Researcher: The target is a DUF6197 family protein from Streptomyces: MAPDEVLRKAATIIDRDGHNKYGSFAWPPPGDPNADSARIQPVEEAGRSAPVSATGAIERAAWGTVMEFALSTPNFDAQYAQCLQAQNYFLRWVRRNCAIWDVSSWNDDRDTTAEDVARALRQAARDWPAWSAAARA

The starting antibody Fv, numbered sequentially along each chain, is: VH: QVQLQESGPGLVKPSETLSLTCSVSGASIDSGASIWIRQPAGKGLEWIGRFSVFAKPLYNPSLRSRVTMSVDTSKNQFSLKLTSVTAADTAVYYCARLDSPLGEFGVFDYWGQGTLVTVSS VL: DIQMTQSPATLSASVGDRVSITCRASQSISEYLAWYQQKPGKAPKLLIYKASTLQSGVPSRFSGSGSGSEFTLTISSLQPDDFAIYYCQQGPYTPKTFGQGTKVEIK

The predicted pose of the binder on its target:
């Protein structure tokens, strides 16, 4: 997948699954404290479906889960390179268009909304063809 | 080519609001980031804040309580308001943009000419 | 806030001299330092970004070096056009901060 395809999927994931701050995905979820300590599957399920940061959304777009659980996916190595390419592109896009140095700092800013994140991911995807053409020149 | 031009009153009375507008040509303000920077006479440069359509405005903490930035996309302009001004707010005010590939390095390669605002009774 | 400290504050030199200006950040900014030149009544002009990369149109007598928290701007042979105030600026942190400036003046 090219960066623009990954970023479009990430925006859909934010819309579908919700937005998270201060971590790639929401954890721990509200619930029974005893169940959280005893169950590994709830944390892995959260990796696939809980609210995500922009970074977590890009990871879920690439692997169907977040980086913490991606090693068990069938195409980890091939998808890893594509995920990093999309994340590195989006980092540079955020620096230019938001004047914020880190994606996590922008994502976690008190005033950044889920709508802001999804809109940025979609605009970065739209900007990719011009960006990639300039990089090859 | 990208060009920026500041405009607004050169004289503002103490306790009133300083208002400035930056007109942008050669690029759309719907992308990139729009910046205000000021320089008191004989002193260094102070970053005031940044506006982007992809994030809430971000302001220097030293000025945050008095600063508002806004945009008029139909005129391709962005603006600064600074409330409750004092003589300490007398400075040359510059608008700037991060709208080039260099923006990923956190630098300002497009600057307006600057406009002096004097706060005096 | 990241404090940027330049030295010297003023540098007296003659045409043809080699001069160096230093800039220190209060914490690491990796290689993300810019240098600007400002002449009276004008906006600052970007000279160098990413510590050592010259902006298009900047004469090759300007060079930058350093990484982490210590950086240097060097002018190998001063020209009359180079008498100005020079500022460093850090890129990574908000608020963006500038050094207090170094005035290069004729001896």
């Amino acid at each position: 997948m090219a960066p623009d395809e990954v970023l479009r999927k990430a925006a859909t994931i934010i819309d579908r699954d919700g937005h998270n701050k201060y971590g790639s995905f929401a954890w721990p979820p509200p619930g029974d404290p005893n169940a959280d300590s005893a169950r590994i599957q709830p944390v892995e399920e959260a990796g696939r479906s809980a609210p995500v940061s922009a970074t977590g959304a890009i990871e879920r777009a690439a692997w169907g889960t977040v980086m913490e659980f991606a090693l068990s996916t069938p195409n980890f190595d091939a998808q890893y390179a594509q995920c990093l390419q999309a994340q590195n592109y989006f980092l540079r896009w955020v620096r230019r268009n938001c004047a914020i140095w880190d994606v996590s700092s922008w994502n976690d800013d008190r005033d950044t909304t889920a709508e802001d994140v999804a809109r940025a991911l979609r605009q970065a995807a739209r900007d990719w063809p011009a960006w990639s053409a300039a990089a090859r020149a | 080519q990208v060009q920026l031009q500041e405009s607004g009153p050169g004289l503002v009375k103490p306790s009133e609001t300083l208002s400035l507008t930056c007109s942008v040509s050669g690029a759309s303000i719907d992308s990139g980031a729009s910046i205000w920077i000021r320089q008191p006479a004989g002193k260094g440069l102070e970053w005031i804040g940044r506006f982007s359509v992809f994030a809430k405005p971000l302001y220097n903490p030293s000025l945050r309580s008095r600063v508002t930035m806004s945009v008029d996309t139909s005129k391709n302009q962005f603006s600064l308001k600074l409330t409750s001004v004092t003589a300490a707010d007398t400075a040359v005010y510059y608008c700037a943009r991060l709208d080039s590939p260099l923006g990923e390095f956190g630098v300002f390669d497009y600057w307006g000419q600057g406009t002096l605002v004097t706060v005096s009774s | 806030d990241i404090q940027m400290t330049q030295s010297p504050a003023t540098l007296s030199a003659s045409v043809g001299d080699r001069v160096s200006i230093t800039c220190r950040a209060s914490q690491s900014i990796s290689e993300y330092l810019a240098w600007y030149q400002q002449k009276p009544g004008k906006a600052p002009k970007l000279l160098i970004y990413k510590a050592s990369t010259l902006q298009s149109g900047v004469p090759s007598r300007f060079s930058g070096s350093g990484s982490g928290s210590e950086f240097t701007l060097t002018i190998s042979s001063l020209q009359p056009d180079d008498f100005a105030i020079y500022y460093c600026q850090q890129g990574p942190y908000t608020p963006k901060t500038f050094g207090q400036g170094t005035k290069v003046e004729i001896k």

Modeller: All structures and binding effects here are predictions, as none of these binders has been made or tested.

Researcher: What does heavy-chain G106->K / light-chain Y32->D do?

Modeller: The modelled interaction gets weaker. Light-chain Y32 rests against target W101, which heavy-chain G106 just grazes. The variant cannot be placed reliably, but trading an aromatic partner for charged groups probably suits that tryptophan poorly.

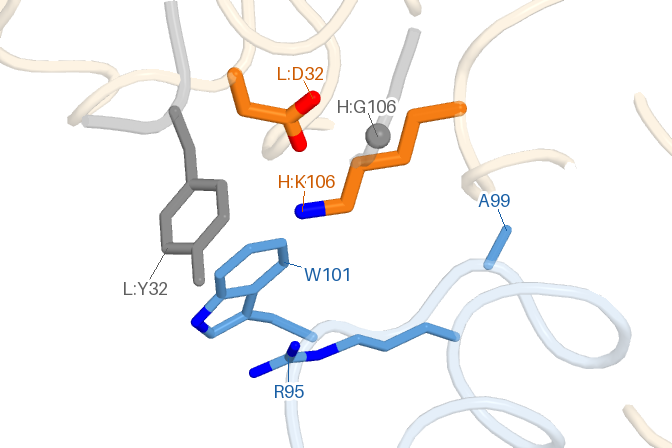
Heavy-chain G106->K / light-chain Y32->D, with old side chains gray, new ones orange, and target R95, A99 and W101 blue. Dashes in these pictures mark polar contacts in a single prediction; the text counts only contacts that most of the models share.

Researcher: And heavy-chain L98->T / light-chain K96->F?

Modeller: It is a poorer predicted binder, so the start remains the working design. Both original residues brush target A99, and the leucine also skims target R96. The variant's position is uncertain, and such faint contacts don't explain the loss.

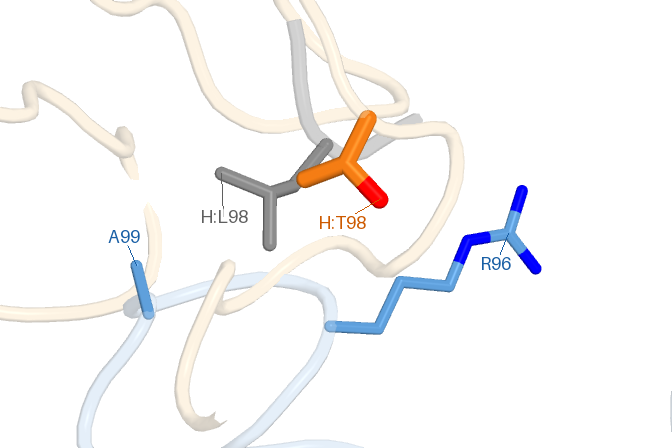
Heavy-chain L98->T, overlaid on the earlier pose, beside target R96 and A99.

Researcher: How about heavy-chain F105->Y / light-chain G91->Q?

Modeller: The calculation favors it, and it becomes the working design. Light-chain Q91 lies against target W101, which glycine hardly reached, while heavy-chain 105 only grazes that ring before and after. Fuller coverage of the tryptophan may be the reason, though neither replacement is tried alone.

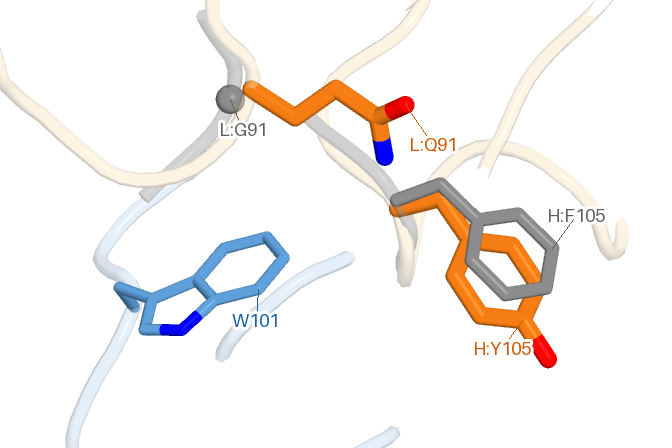
Heavy-chain F105->Y / light-chain G91->Q around target W101.

Researcher: What happens with heavy-chain V53->P / P101->Y?

Modeller: It is about level by the score, and is not kept. Heavy-chain P53 preserves the backbone hydrogen bond to target R119. Where heavy-chain P101 merely brushed target R96, tyrosine meets target R96, A130 and W131, with a backbone hydrogen bond to the last. Heavy-chain D99 gains a salt bridge to target R96, but heavy-chain R50, S100 and E104 lose contacts, perhaps cancelling the gains.

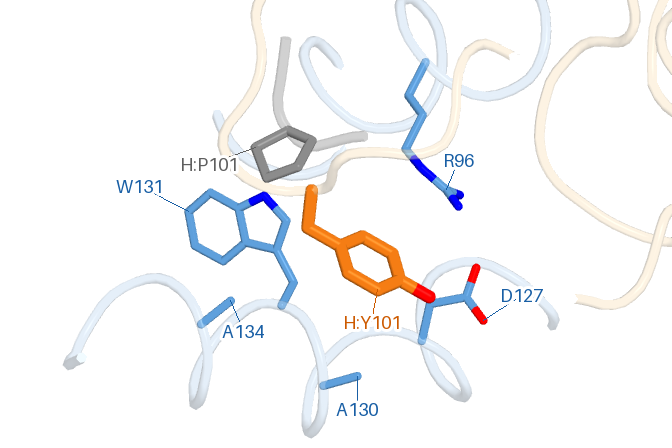
Heavy-chain P101->Y with target R96, D127, A130, W131 and A134.

Researcher: And heavy-chain G32->Y / L98->T?

Modeller: The modelled interaction gets much weaker. In the working design, heavy-chain G32 makes a backbone hydrogen bond to target N97, and heavy-chain L98 leans on target A99. The variant has no dependable placement; possibly the loops cannot accommodate these side chains in this setting.

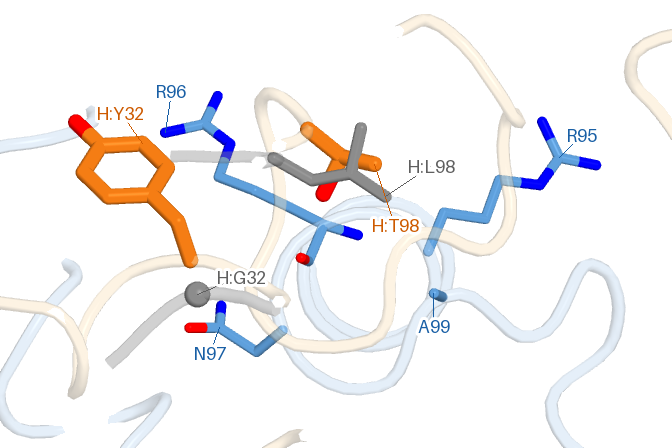
Heavy-chain G32->Y / L98->T, overlaid on the earlier pose, with target R95, R96, N97 and A99.

Researcher: What about heavy-chain G32->Y / P101->Y?

Modeller: It is strongly disfavored by the calculation. Whether the glycine's bond to target N97 or the proline's light touch on target R96 survives is unclear, as the complex is poorly defined. Suspicion falls on heavy-chain Y32, shared with the previous variant, though it is not isolated.

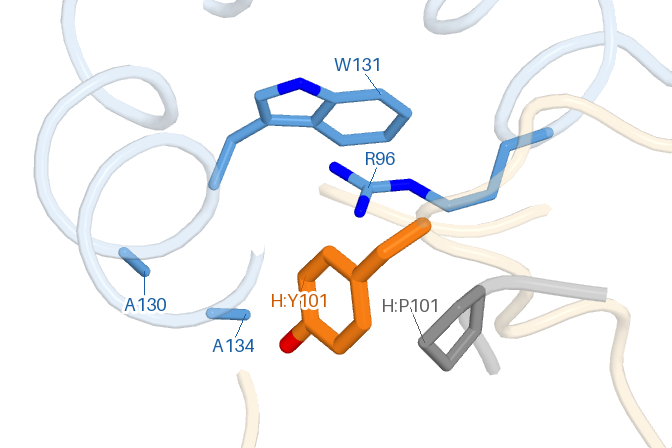
Heavy-chain P101->Y with target R96, A130, W131 and A134.

Researcher: How does heavy-chain L58->G / P101->Y fare?

Modeller: It is a far better predicted binder, and both replacements are carried forward. Heavy-chain 58 gives up its faint contact with target I100, and the tyrosine only skims target R96, as proline did. Heavy-chain A33 settles against target A99, while heavy-chain R50 and F54 lose their packing against target C98 and N97, respectively. These contacts don't explain so large a gain, although glycine might let its loop relax.

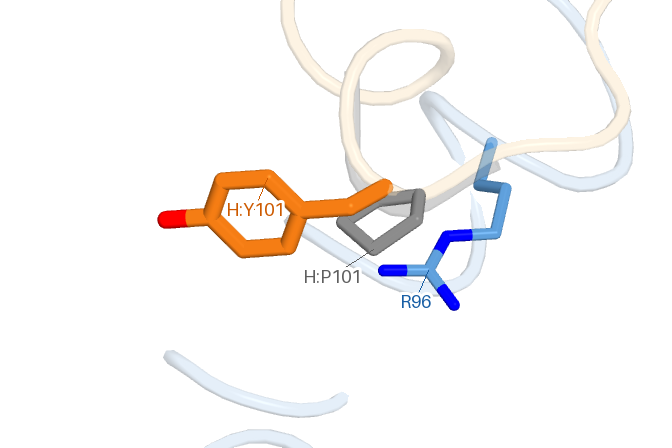
Heavy-chain P101->Y beside target R96.

Researcher: And heavy-chain A33->Y / F54->W?

Modeller: That is far inferior by the score. The tyrosine adds target R96 to alanine's contact with target A99. The tryptophan keeps phenylalanine's partners, including target W93, A120 and Q123, and adds target N97, C98 and R119. However, heavy-chain R50 loses its hydrogen bond to target C98 and its contact with target I100, and heavy-chain V53 loses its bond to target R119. The larger rings seem to gain surface by displacing their neighbours.

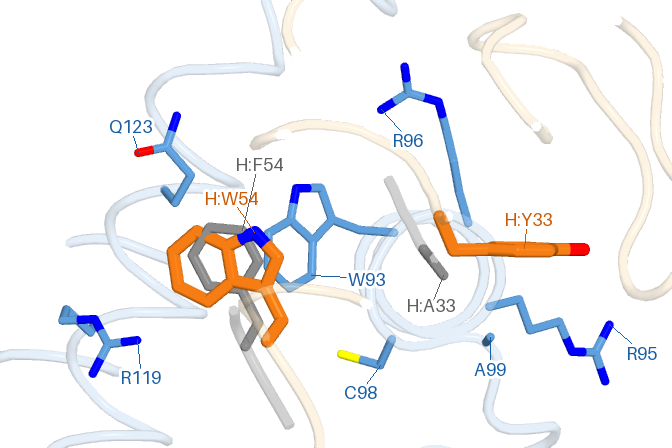
Heavy-chain A33->Y / F54->W among target W93, R96, C98, A99, R119 and Q123.

Researcher: What does heavy-chain G32->Y / L98->T do on the present working design?

Modeller: The modelled interaction gets stronger, and the pair is kept. Heavy-chain Y32 retains glycine's backbone hydrogen bond to target N97 and lies along target R96 and N97. Heavy-chain T98 exchanges leucine's contact with target A99 for a hydrogen bond to the backbone of target R96. This same pair was strongly disfavored before heavy-chain L58->G / P101->Y, so its effect depends on that background, which may give the loops room to adjust.

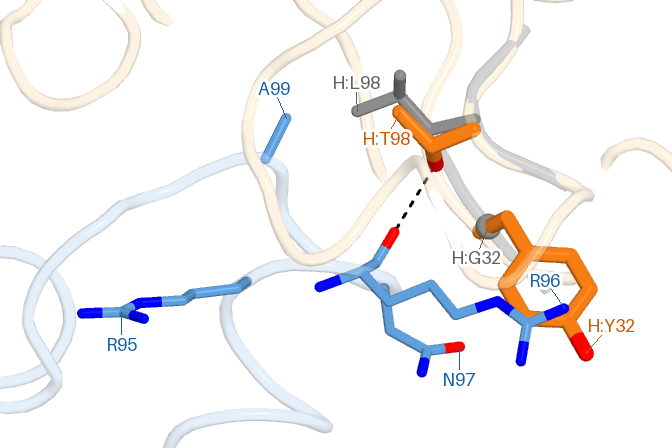
Heavy-chain G32->Y / L98->T with target R95, R96, N97 and A99.

Researcher: How about heavy-chain Y32->D / Y105->W?

Modeller: The calculation disfavors it. Aspartate forms a salt bridge with target R96 but gives up tyrosine's packing and the backbone bond to target N97. The tryptophan grazes target W101, like its predecessor, and also target R95. An ion pair apparently cannot repay the lost fit.

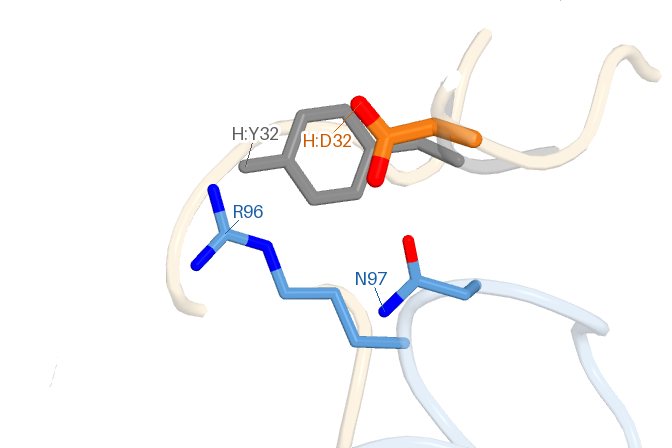
Heavy-chain Y32->D beside target R96 and N97.

Researcher: And heavy-chain S52->L / light-chain Q91->F?

Modeller: It is a much poorer predicted binder, with no trustworthy arrangement. Heavy-chain S52 hydrogen-bonds to the backbone of target N97 and sits against target C98, while light-chain Q91 covers target W101. Leucine lacks the hydroxyl and may crowd that spot, though the phenylalanine could contribute too.

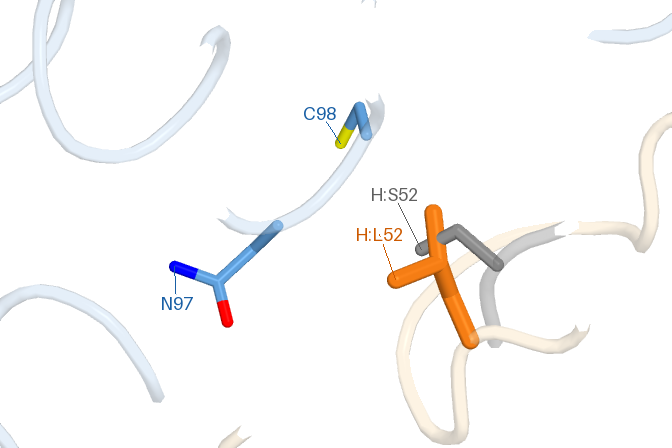
Heavy-chain S52->L beside target N97 and C98.

Researcher: What comes of heavy-chain S100->D / G103->R?

Modeller: The modelled interaction weakens sharply. Serine's backbone hydrogen bond to target R96 gives way to a glancing contact, and arginine finds no steady partner where glycine skimmed target R95 and R96. Heavy-chain Y32 also lets go of target N97. Repulsion from the target's arginines, or a reshaped loop, could be responsible.

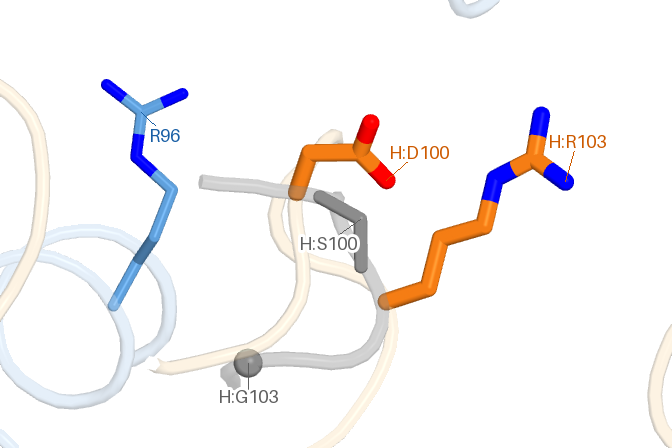
Heavy-chain S100->D / G103->R near target R96, with the earlier binder overlaid on the new pose.

Researcher: And heavy-chain A55->Y / Y105->I?

Modeller: By the score it is far inferior. Heavy-chain A55 nestles against target C98, and heavy-chain Y105 brushes target W101. The new contacts are uncertain, but a tyrosine may not fit where a methyl group sat.

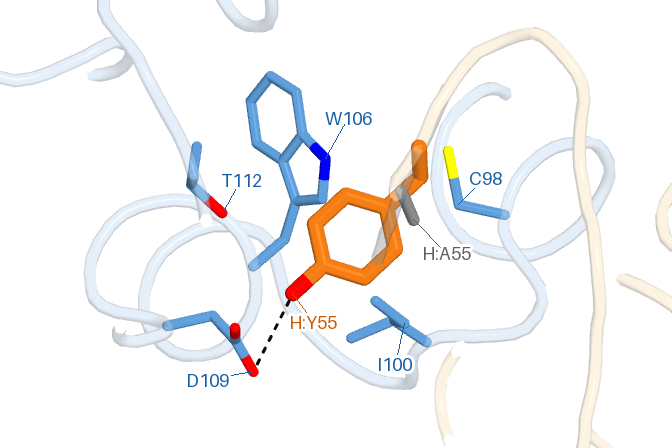
Heavy-chain A55->Y among target C98, I100, W106, D109 and T112.

Researcher: What about heavy-chain G103->S / Y105->R?

Modeller: The calculation heavily disfavors it and cannot settle on a placement. The glycine only skirts target R95 and R96, and the tyrosine target W101, so contacts explain little. Both variants replacing heavy-chain G103 fare badly, suggesting a need for its flexibility, but both also add an arginine.

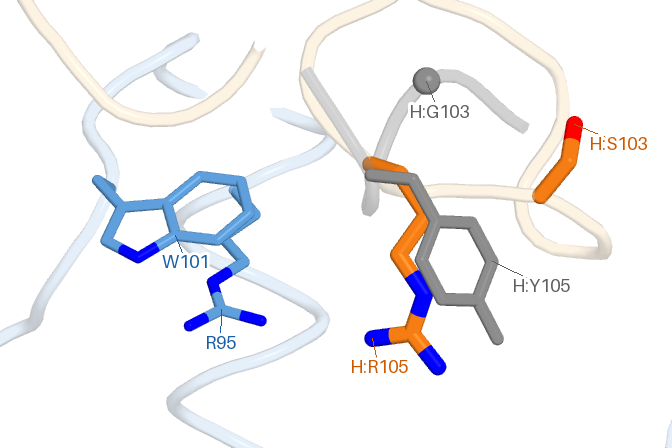
Heavy-chain G103->S / Y105->R with target R95 and W101.

Researcher: How does heavy-chain F54->M / T98->K do?

Modeller: Predicted binding is much weaker, and the geometry is unresolved. Heavy-chain F54 fits against target W93, R119, A120 and Q123, a surface that flexible methionine probably fills less well. Lysine replaces the short hydroxyl side chain bonded to the backbone of target R96, and may put like charges together.

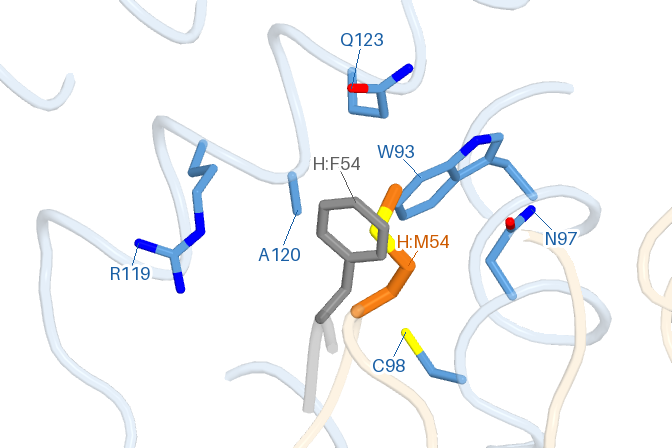
Heavy-chain F54->M, overlaid on the earlier pose, among target W93, N97, C98, R119, A120 and Q123.

Researcher: And heavy-chain A33->D / light-chain Y32->N?

Modeller: It is a far poorer predicted binder, lacking a reliable pose. Heavy-chain A33 tucks against target C98 and A99, where burying a carboxylate would likely be costly. Asparagine also removes the ring that rested on target W101.

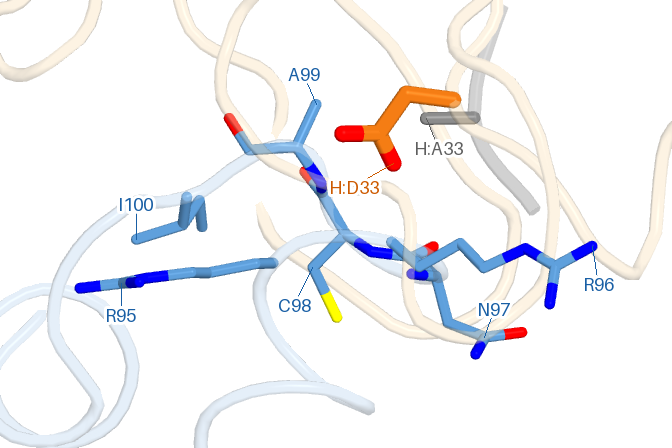
Heavy-chain A33->D, overlaid on the earlier pose, along target R95 to I100.

Researcher: Which design comes out best overall?

Modeller: The one carrying heavy-chain G32->Y / L58->G / L98->T / P101->Y / F105->Y and light-chain G91->Q. It is a far better predicted binder than the start, with a confidently modelled interface.

Its sequence is: VH: QVQLQESGPGLVKPSETLSLTCSVSGASIDSYASIWIRQPAGKGLEWIGRFSVFAKPGYNPSLRSRVTMSVDTSKNQFSLKLTSVTAADTAVYYCARTDSYLGEYGVFDYWGQGTLVTVSS VL: DIQMTQSPATLSASVGDRVSITCRASQSISEYLAWYQQKPGKAPKLLIYKASTLQSGVPSRFSGSGSGSEFTLTISSLQPDDFAIYYCQQQPYTPKTFGQGTKVEIK

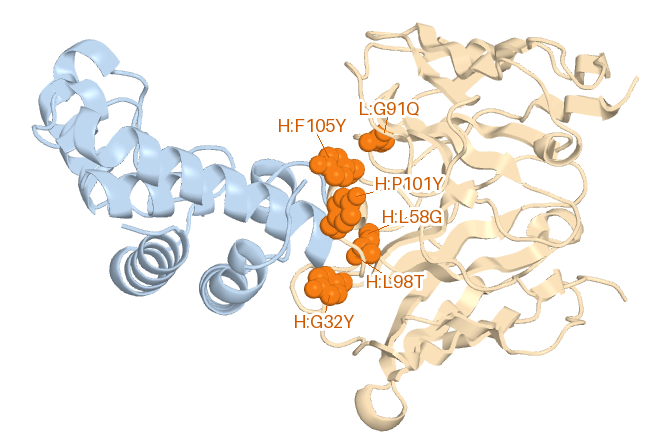
The final complex, with the target pale blue, the binder pale orange and side chains that differ from the start as orange spheres.

Researcher: So what does this target want from a binder?

Modeller: The predictions favor a close, hydrogen-bonded fit along target R96 to I100. Heavy-chain R50, S52 and T98 offer polar side chains to its backbone, and heavy-chain Y32, D99 and S100 add backbone bonds. Heavy-chain A33 and A55 appear best small, while tyrosine is favored at heavy-chain 32 only in the company of G58, T98 and Y101 on that chain.

Around this core, the predictions favor phenylalanine at heavy-chain 54, against the helices bearing target W93 and A120, and light-chain Y32, Q91 and P92 as uncharged cover for target W101. Heavy-chain K56 and E104 supply opposite charges to target D116 and R92, respectively.

The calculation tends to disfavor bulk at heavy-chain 33, 52, 54 and 55, new charges near target R96 or W101, and loss of heavy-chain G103 or light-chain Y32. Since the replacements come in pairs, these preferences are inferences, and extra contact appears to offer little when it costs existing hydrogen bonds.